Biochemist: The target is a putative quinol monooxygenase from Ilumatobacter: MSKVSVIAKITANEGQRSDMIAAMGTMMEHVEANEPDTLKYILMEDGQDDDVVWMYEEYTDDEAFQAHGTSDTMKELGAALRPYAAGRPQVIVCNPVRGKGL

The starting nanobody, numbered sequentially along the chain, is: QVQLQESGGGLVQAGGSLRLSCAASGSIDNVLQMGWYRQAPGKQRELVAAIYGETLINYANSVKGRFTISRDNAANTVYLQMNSLKPEDTAVYYCNVLQLVNILPGESYWGQGTQVTVSS

Backbone model:
Amino acid sequence: MSKVSVIAKITANEGQRSDMIAAMGTMMEHVEANEPDTLKYILMEDGQDDDVVWMYEEYTDDEAFQAHGTSDTMKELGAALRPYAAGRPQVIVCNPVRGKGL
Amino acid sequence: QVQLQESGGGLVQAGGSLRLSCAASGSIDNVLQMGWYRQAPGKQRELVAAIYGETLINYANSVKGRFTISRDNAANTVYLQMNSLKPEDTAVYYCNVLQLVNILPGESYWGQGTQVTVSS
């Protein structure tokens, strides 16, 4: 099965990016402790738009991708982010093809 | 909410072909993935083929070159063309849609399944 990569853009309300990043902390800890098939889960600040964060994610396969995206912990994250998020994330699913770090 | 209706299953001889259809209805915006999964008796459900976004297609290694997934966006329908069928392809085939409904999480919707039986 092919690995699944995800690039997601999440926009915070003006002035609330750091609050949104803090709210993601529980999910970051959960993934590290409990999701061995989430191979990468990297939160990044946009260098030009102070309201934007990016996620780079990588999953062993489709099953891992689906399990993460529909989990109870992800539901809790959605609720925690709602006060700070300016809208629905933009989510782009990719196949990794080749490169350093694969 | 997304509703899925599968059709096209049945009994076929080894080497034969079947075409499965899955019509999606309801609120079908922000679909991340449409796909076909299968579950054989005594086994876990496994991905057969998926379309991510508009054009990215993944196949299970066991079906590459024999099965083709395609979609008709105007009809909100995904198809699975299954050629050169083998007895090991015998399973219940499920249509799946993964949708981003609100901020998070994604919502996964499943059809009721359609039986494919390949006789030797």
């Amino acid at each position: 099965m092919s690995k699944v990569s995800v690039i997601a853009k999440i926009t915070a309300n003006e002035g609330q990016r750091s609050d949104m990043i803090a709210a993601m902390g529980t999910m970051m800890e959960h993934v590290e402790a409990n999701e061995p098939d989430t191979l990468k889960y990297i939160l990044m600040e946009d260098g030009q738009d102070d309201d934007v964060v990016w996620m780079y994610e990588e999953y062993t396969d489709d099953e891992a991708f689906q399990a993460h995206g529909t989990s109870d912990t992800m539901k809790e994250l959605g609720a925690a982010l709602r006060p700070y998020a300016a809208g629905r994330p933009q989510v782009i699913v990719c196949n990794p093809v080749r490169g350093k770090g694969l | 909410q997304v509703q899925l209706q599968e059709s096209g299953g049945g009994l076929v001889q080894a080497g034969g072909s079947l075409r499965l259809s899955c019509a999606a209805s309801g609120s079908i915006d922000n679909v991340l993935q449409m796909g076909w999964y299968r579950q054989a008796p005594g086994k876990q459900r496994e991905l057969v083929a998926a379309i991510y976004g508009e054009t990215l297609i993944n196949y299970a290694n066991s079906v590459k070159g024999r099965f083709t997934i395609s979609r008709d966006n105007a009809a909100n329908t995904v198809y699975l063309q299954m050629n050169s069928l083998k007895p090991e392809d015998t399973a219940v085939y499920y249509c799946n849609v993964l949708q981003l409904v609100n901020i998070l999480p994604g919502e996964s919707y499943w059809g009721q399944g359609t039986q494919v039986t390949v006789s030797s």

Structural biologist: All the structures and binding effects here come from computation rather than measurement.

Biochemist: What does p.Gly106Phe do, in the binder's CDR3?

Structural biologist: Gly106 makes a backbone-to-backbone hydrogen bond with the target's Gly69. The predicted effect is strongly positive, and this variant becomes the parent sequence. Phe106 keeps that bond and lays its ring against Phe65, Gly69 and Val91, probably covering a hydrophobic patch that glycine leaves bare.

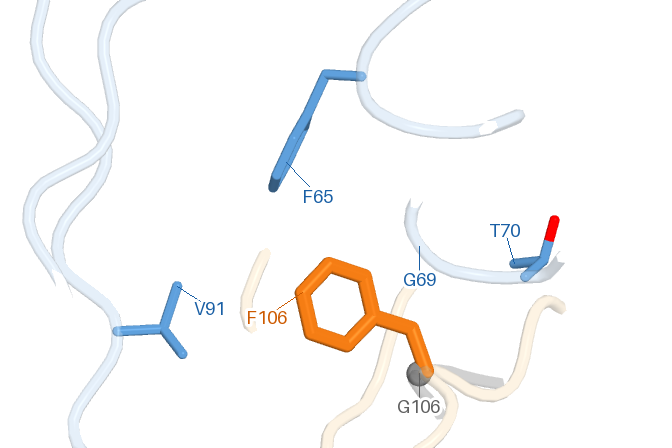
The p.Gly106Phe site with target Phe65, Gly69 and Val91, showing the old side chain in gray, the new in orange and target residues in blue. Each close-up shows one of several predicted models, with close polar atoms joined by dashes; only those that persist from model to model count as bonds in the text.

Biochemist: And p.Asn102Asp + p.Pro105Tyr, also in CDR3?

Structural biologist: Asn102 only grazes target Arg88 and Pro89, while Pro105 rests against Met74 and Lys75. The variant scores above the parent sequence, so both substitutions are carried forward. Asp102 meets Gly78 and forms a salt bridge with Arg82, and Tyr105 adds Thr70 to proline's contacts. Charge pairing and broader packing could both contribute.

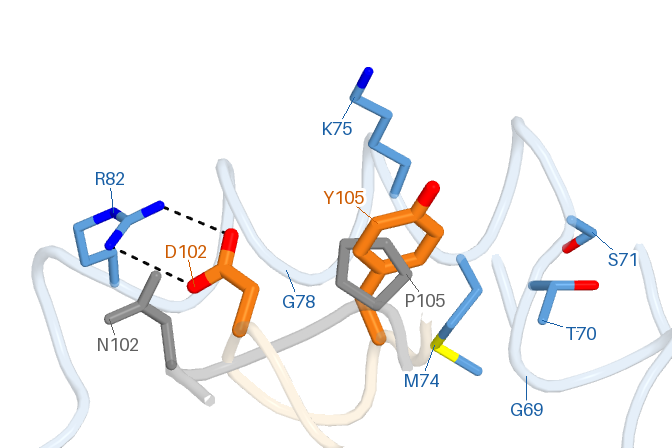
The p.Asn102Asp + p.Pro105Tyr sites with target Thr70, Met74, Lys75, Gly78 and Arg82.

Biochemist: What about p.Tyr52Phe, in CDR2?

Structural biologist: Tyr52 hydrogen-bonds to the target's Asp62 and lies against that residue, Phe65 and Val93. Removing its hydroxyl has a large negative predicted effect. Phe52 retains only Val93, and binder Asn58 loses its bond to target Asn95. The hydroxyl seems to anchor the ring, and perhaps the surrounding loop.

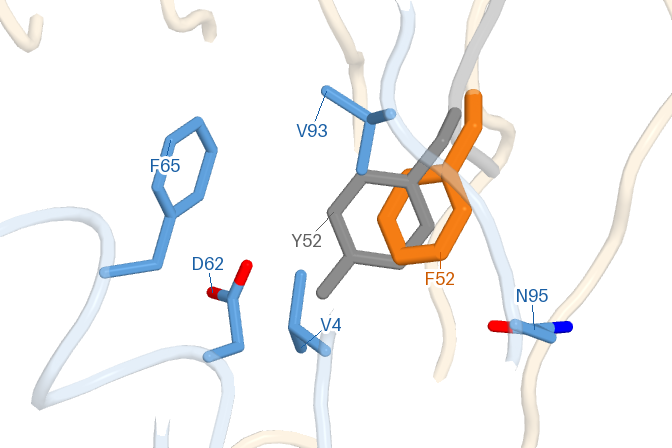
The p.Tyr52Phe site with target Asp62, Phe65 and Val93.

Biochemist: How does p.Ile103Arg fare in CDR3?

Structural biologist: Ile103 sits among target Leu81, Ala85 and Pro89. This variant scores below the parent sequence. Arg103 keeps Leu81 and Ala85 and reaches Gly78 and Arg82, but gives up Pro89. A positive charge is probably ill suited to a nonpolar spot beside a target arginine.

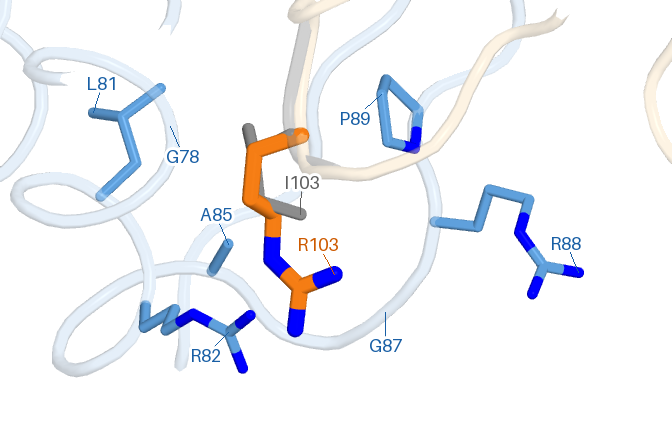
The p.Ile103Arg site with target Gly78, Leu81, Arg82, Ala85 and Pro89.

Biochemist: What happens with p.Asn58Thr + p.Leu104Val?

Structural biologist: Asn58, in CDR2, hydrogen-bonds to target Asn95, and Leu104, in CDR3, contacts Ile10 and Pro89. The predicted effect is neutral, so the parent sequence stays. Thr58 merely brushes Ser2, while Val104 settles against Met74, Leu77 and Leu81. The bond to Asn95 may be dispensable, and valine finds other hydrophobic partners, though opposing effects could cancel.

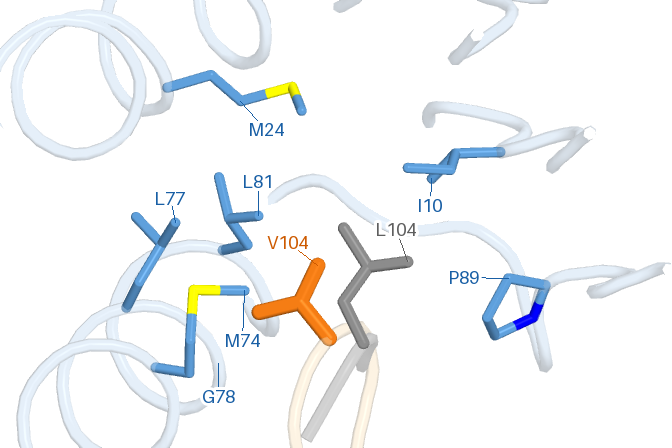
The p.Leu104Val site with target Ile10, Met74, Leu77, Leu81 and Pro89.

Biochemist: And p.Asn58Tyr + p.Asn96Tyr?

Structural biologist: Asn58 has its bond to target Asn95, and Asn96, in CDR3, has one to Gln66. Here the predicted effect is negative. Tyr58 leans on Ser2 and Tyr96 on Gln66, with neither hydrogen bond retained, and binder Ser108 also loses its bond to Gln66. A bulky ring may disturb the polar network around Gln66, but I cannot separate the two substitutions.

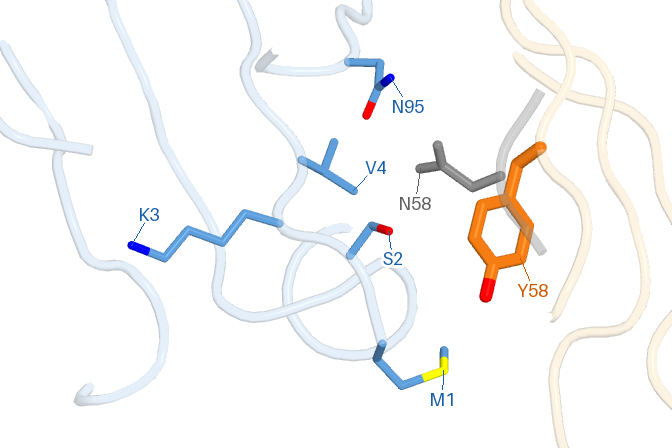
The p.Asn58Tyr site with target Ser2 and Asn95.

Biochemist: What comes of p.Asp102Asn + p.Tyr105Glu?

Structural biologist: Asp102 touches target Gly78 and pairs with Arg82, while Tyr105 spans Thr70, Met74 and Lys75. The pair scores below the parent sequence. Asn102 keeps Gly78 but offers Arg82 only a hydrogen bond, and Glu105 touches Lys75 alone, without a salt bridge. The lost charge pair, the reduced packing or both could be responsible.

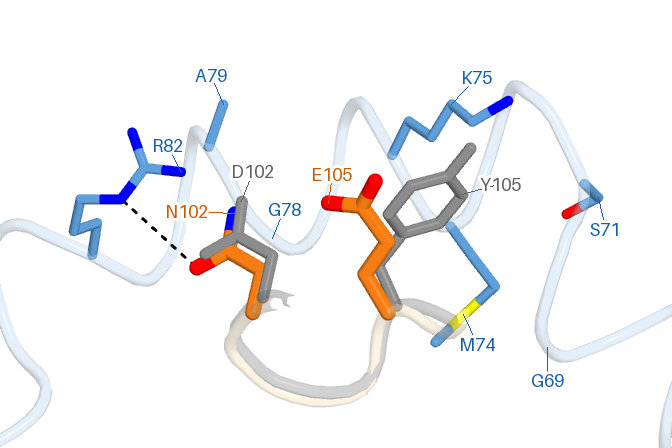
The p.Asp102Asn + p.Tyr105Glu sites with target Met74, Lys75, Gly78 and Arg82.

Biochemist: What does p.Leu104Phe do by itself?

Structural biologist: Leu104 lies against target Ile10 and Pro89. With phenylalanine there, the variant scores level with the parent sequence and is not kept. The ring adds Ala8 and Leu81, while a few contacts elsewhere slip, including that of binder Leu100 with Pro89. This pocket appears to accept hydrophobic side chains of different sizes without rewarding bulk.

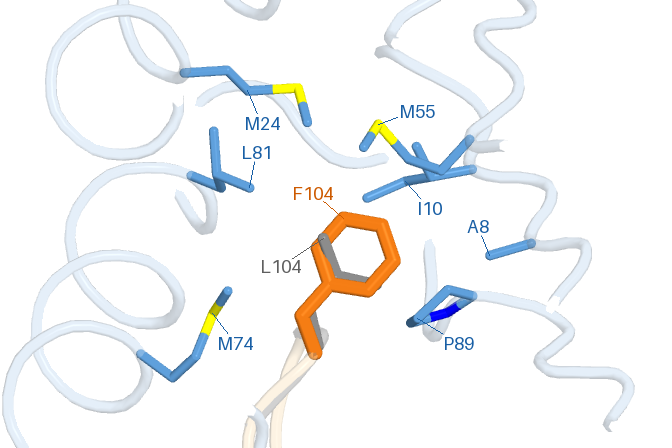
The p.Leu104Phe site with target Ala8, Ile10, Leu81 and Pro89.

Biochemist: And in the combination p.Asp102Asn + p.Leu104Phe?

Structural biologist: The starting point is again Asp102 at target Gly78 and Arg82, and Leu104 at Ile10 and Pro89. The predicted effect is negative. Asn102 holds only Gly78, and Phe104 contacts Ile10, Met24, Met55, Leu77 and Leu81. Since p.Leu104Phe alone is neutral, the missing salt bridge to Arg82 is the likely cause.

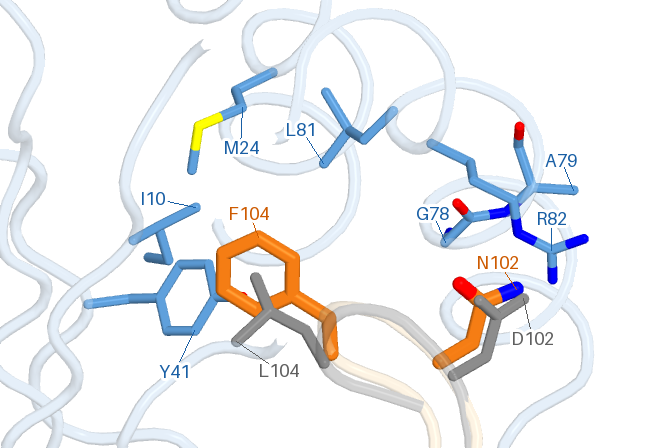
The p.Asp102Asn + p.Leu104Phe sites with target Ile10, Met24, Gly78, Leu81 and Arg82.

Biochemist: How about p.Tyr52Asn?

Structural biologist: Tyr52 supplies the bond to target Asp62 and the packing with Phe65 and Val93. Asparagine scores below the parent sequence. It touches only Val93, and binder Leu56 loses contact with that same residue. Although it can donate hydrogen bonds, asparagine is probably too short to reach Asp62.

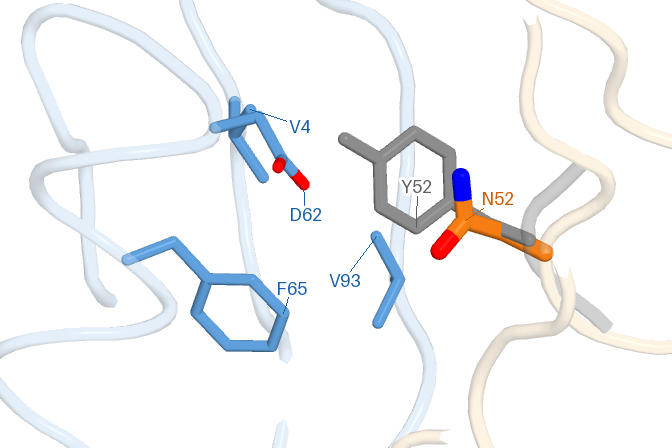
The p.Tyr52Asn site with target Asp62, Phe65 and Val93.

Biochemist: What do the predictions say for p.Leu32Thr + p.Asn58Arg?

Structural biologist: Leu32, in CDR1, contacts target Val91, and Asn58 bonds to Asn95. The predicted effect is positive, making this the new parent sequence. Arg58 forms a salt bridge with Asp62, rests against Val4, and hydrogen-bonds to Ser2, Asn95 and the backbone of Ser2 and Lys3. Thr32 just skims Val93, while binder Leu100 picks up Val91. Arginine's reach and charge offer a plausible explanation, although no variant isolates it.

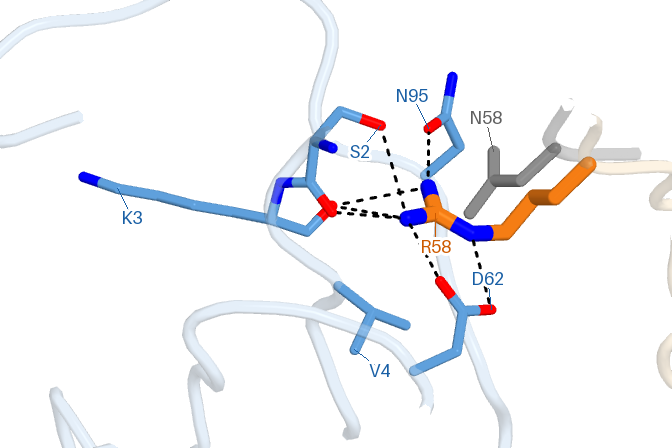
The p.Asn58Arg site with target Ser2, Lys3, Val4, Asp62 and Asn95.

Biochemist: Against that parent sequence, how does p.Tyr52Ile + p.Leu104Phe compare?

Structural biologist: Tyr52 still engages target Asp62, Phe65 and Val93, and Leu104 now touches Ile10 and Met24. The variant scores below the parent sequence. Phe104 nestles among Ala8, Ile10, Met74, Leu81, Pro89 and Val91, but Ile52 keeps only Val93, and binder Gln33 loses its bond to Gln66. I suspect position 52, because p.Leu104Phe is neutral in the earlier background.

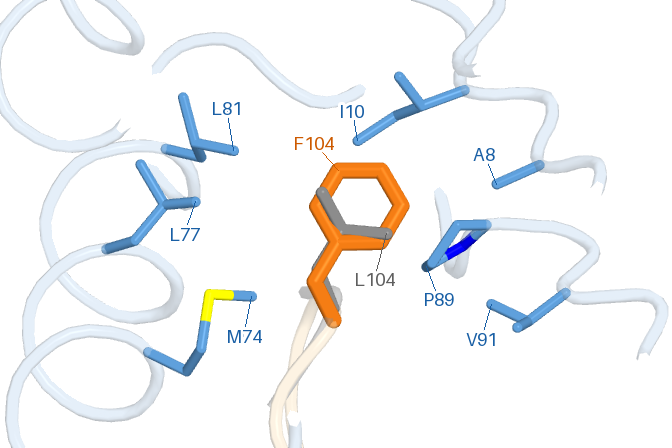
The p.Leu104Phe site with target Ala8, Ile10, Met74, Leu81, Pro89 and Val91.

Biochemist: And p.Tyr52Met + p.Leu56Gln, both in CDR2?

Structural biologist: Tyr52 links target Asp62 with Phe65 and Val93, while Leu56 lies along the strand at Val93 and Cys94, reaching Asn95. The variant scores far below the parent sequence. Met52 touches only Val93, and Gln56 makes no lasting contact. Binder Gln33 also shifts its bond from Gln66 to Asp62. Losing both the tyrosine anchor and the neighboring hydrophobic cover probably loosens this loop's hold.

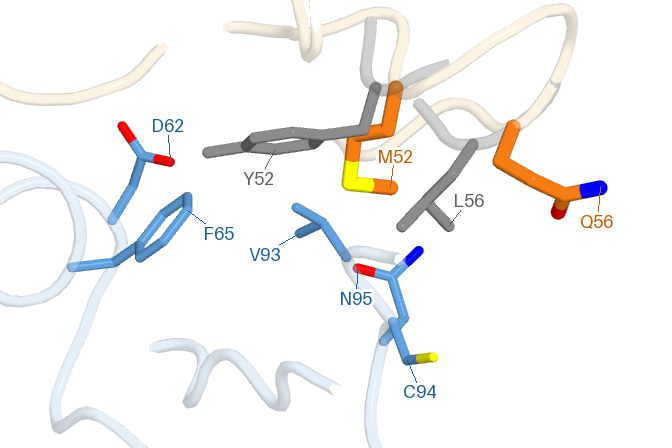
The p.Tyr52Met + p.Leu56Gln sites with target Asp62, Phe65, Val93, Cys94 and Asn95.

Biochemist: What about p.Leu100Pro + p.Tyr105Phe, in CDR3?

Structural biologist: Leu100 contacts target Pro89 and Val91, and Tyr105 covers Thr70, Met74 and Lys75. The predicted effect is neutral, and neither substitution is kept. Phe105 preserves the same contacts, suggesting that the ring matters more than the hydroxyl here. Pro100 has no consistent partner, and the contacts do not explain why that loss is tolerated.

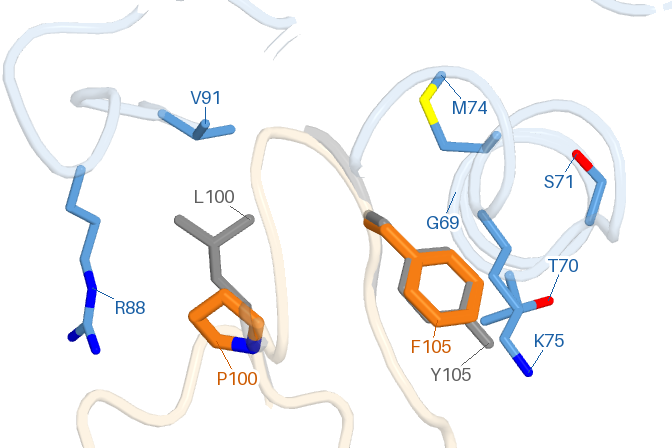
The p.Leu100Pro + p.Tyr105Phe sites with target Thr70, Met74, Lys75 and Val91.

Biochemist: How does p.Tyr52Asp + p.Tyr105Arg turn out?

Structural biologist: Tyr52 faces target Asp62, Phe65 and Val93, and Tyr105 faces Thr70, Met74 and Lys75. Replacing both has a strongly negative predicted effect. Asp52 keeps only Val93, and Arg105 keeps Met74 and Lys75 but loses Thr70. Each puts a charge near a like one, at Asp62 and Lys75 respectively, so repulsion may compound the loss of the rings.

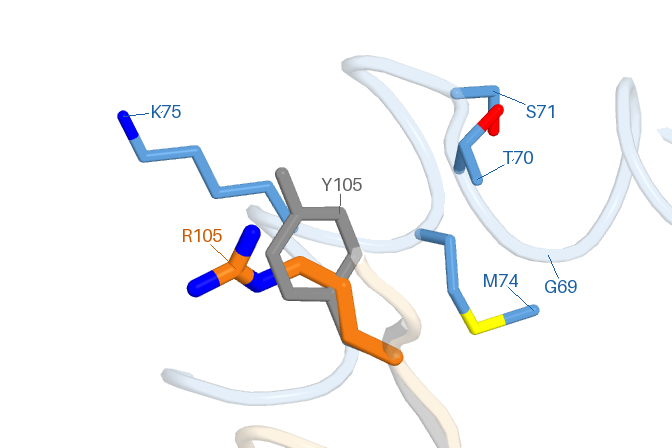
The p.Tyr105Arg site with target Thr70, Met74 and Lys75.

Biochemist: What is the effect of p.Gln99Lys + p.Ser108Ala, in CDR3?

Structural biologist: Gln99 has no regular contact with the target, whereas Ser108 hydrogen-bonds to its Gln66. The variant scores about even with the parent sequence, which stays. Lys99 likewise finds no partner, and Ala108 only brushes Gln66 and Thr70. Serine's bond may be expendable because binder Gln33, Tyr37 and Asn96 also bond to Gln66.

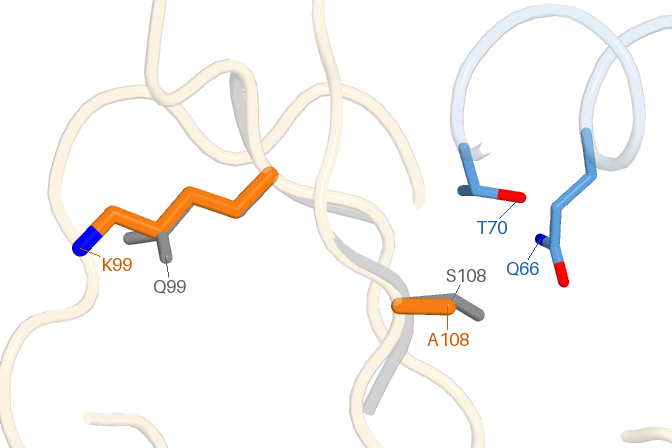
The p.Gln99Lys + p.Ser108Ala sites with target Gln66 and Thr70.

Biochemist: And p.Ile103Val + p.Glu107Lys, in the same loop?

Structural biologist: Ile103 rests against target Leu81 and Ala85, and Glu107 lightly touches Thr70. The predicted effect is essentially nil, so the parent sequence stands. Val103 keeps Leu81 alone, and Lys107 remains at the fringe by Thr70. Position 103 seems to tolerate a smaller nonpolar residue, and 107 is probably too peripheral for its charge to matter.

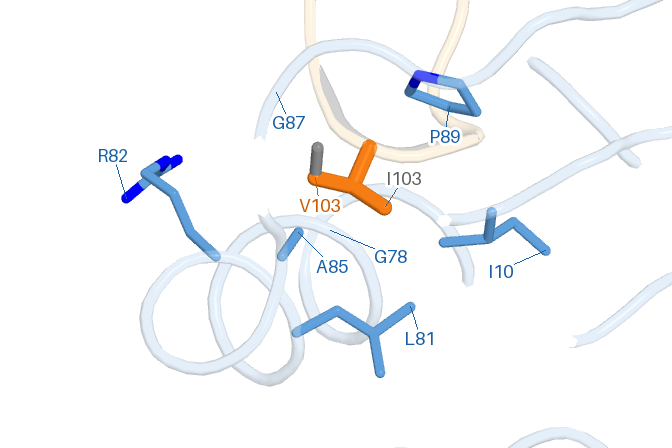
The p.Ile103Val site with target Leu81 and Ala85.

Biochemist: Which design is best overall?

Structural biologist: The one carrying p.Leu32Thr + p.Asn58Arg + p.Asn102Asp + p.Pro105Tyr + p.Gly106Phe. It scores far above the starting nanobody, with a confidently predicted interface, and its sequence is: QVQLQESGGGLVQAGGSLRLSCAASGSIDNVTQMGWYRQAPGKQRELVAAIYGETLIRYANSVKGRFTISRDNAANTVYLQMNSLKPEDTAVYYCNVLQLVDILYFESYWGQGTQVTVSS

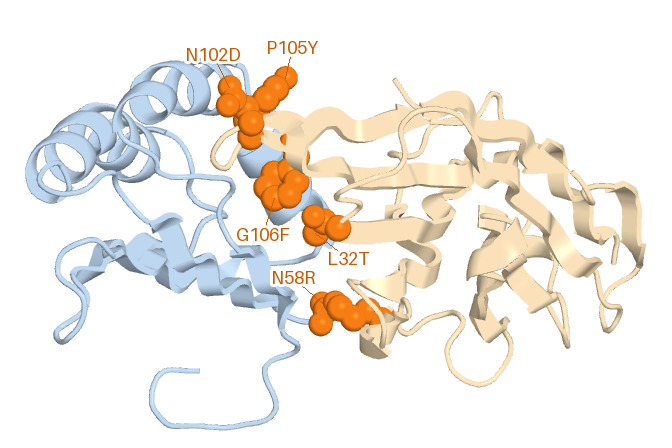
The final complex, with the target in pale blue, the binder in pale orange and side chains that differ from the start as orange spheres.

Biochemist: So what does this target want from a binder?

Structural biologist: The predictions favor two aromatic anchors: binder Phe106 over target Phe65, Gly69 and Val91, and binder Tyr52 with its hydroxyl on Asp62. They also favor complementary charges, with Asp102 facing Arg82 and, though it is never tested alone, Arg58 facing Asp62 and the target's N-terminus.

Around these, the modelled interface suits a ring at binder position 105, nonpolar side chains at 103 and 104, and Leu56 along the target strand. Binder Gln33, Tyr37 and Asn96 supply hydrogen bonds to Gln66, while positions 99, 100, 107 and 108 appear more forgiving.

The predictions argue against replacing Tyr52, since every variant that does so scores below its parent sequence, and against neutralizing Asp102 or putting arginine at 103. On the weaker evidence of paired substitutions, they also discourage a charge at 105, a polar residue at 56 and a bulky ring at 96.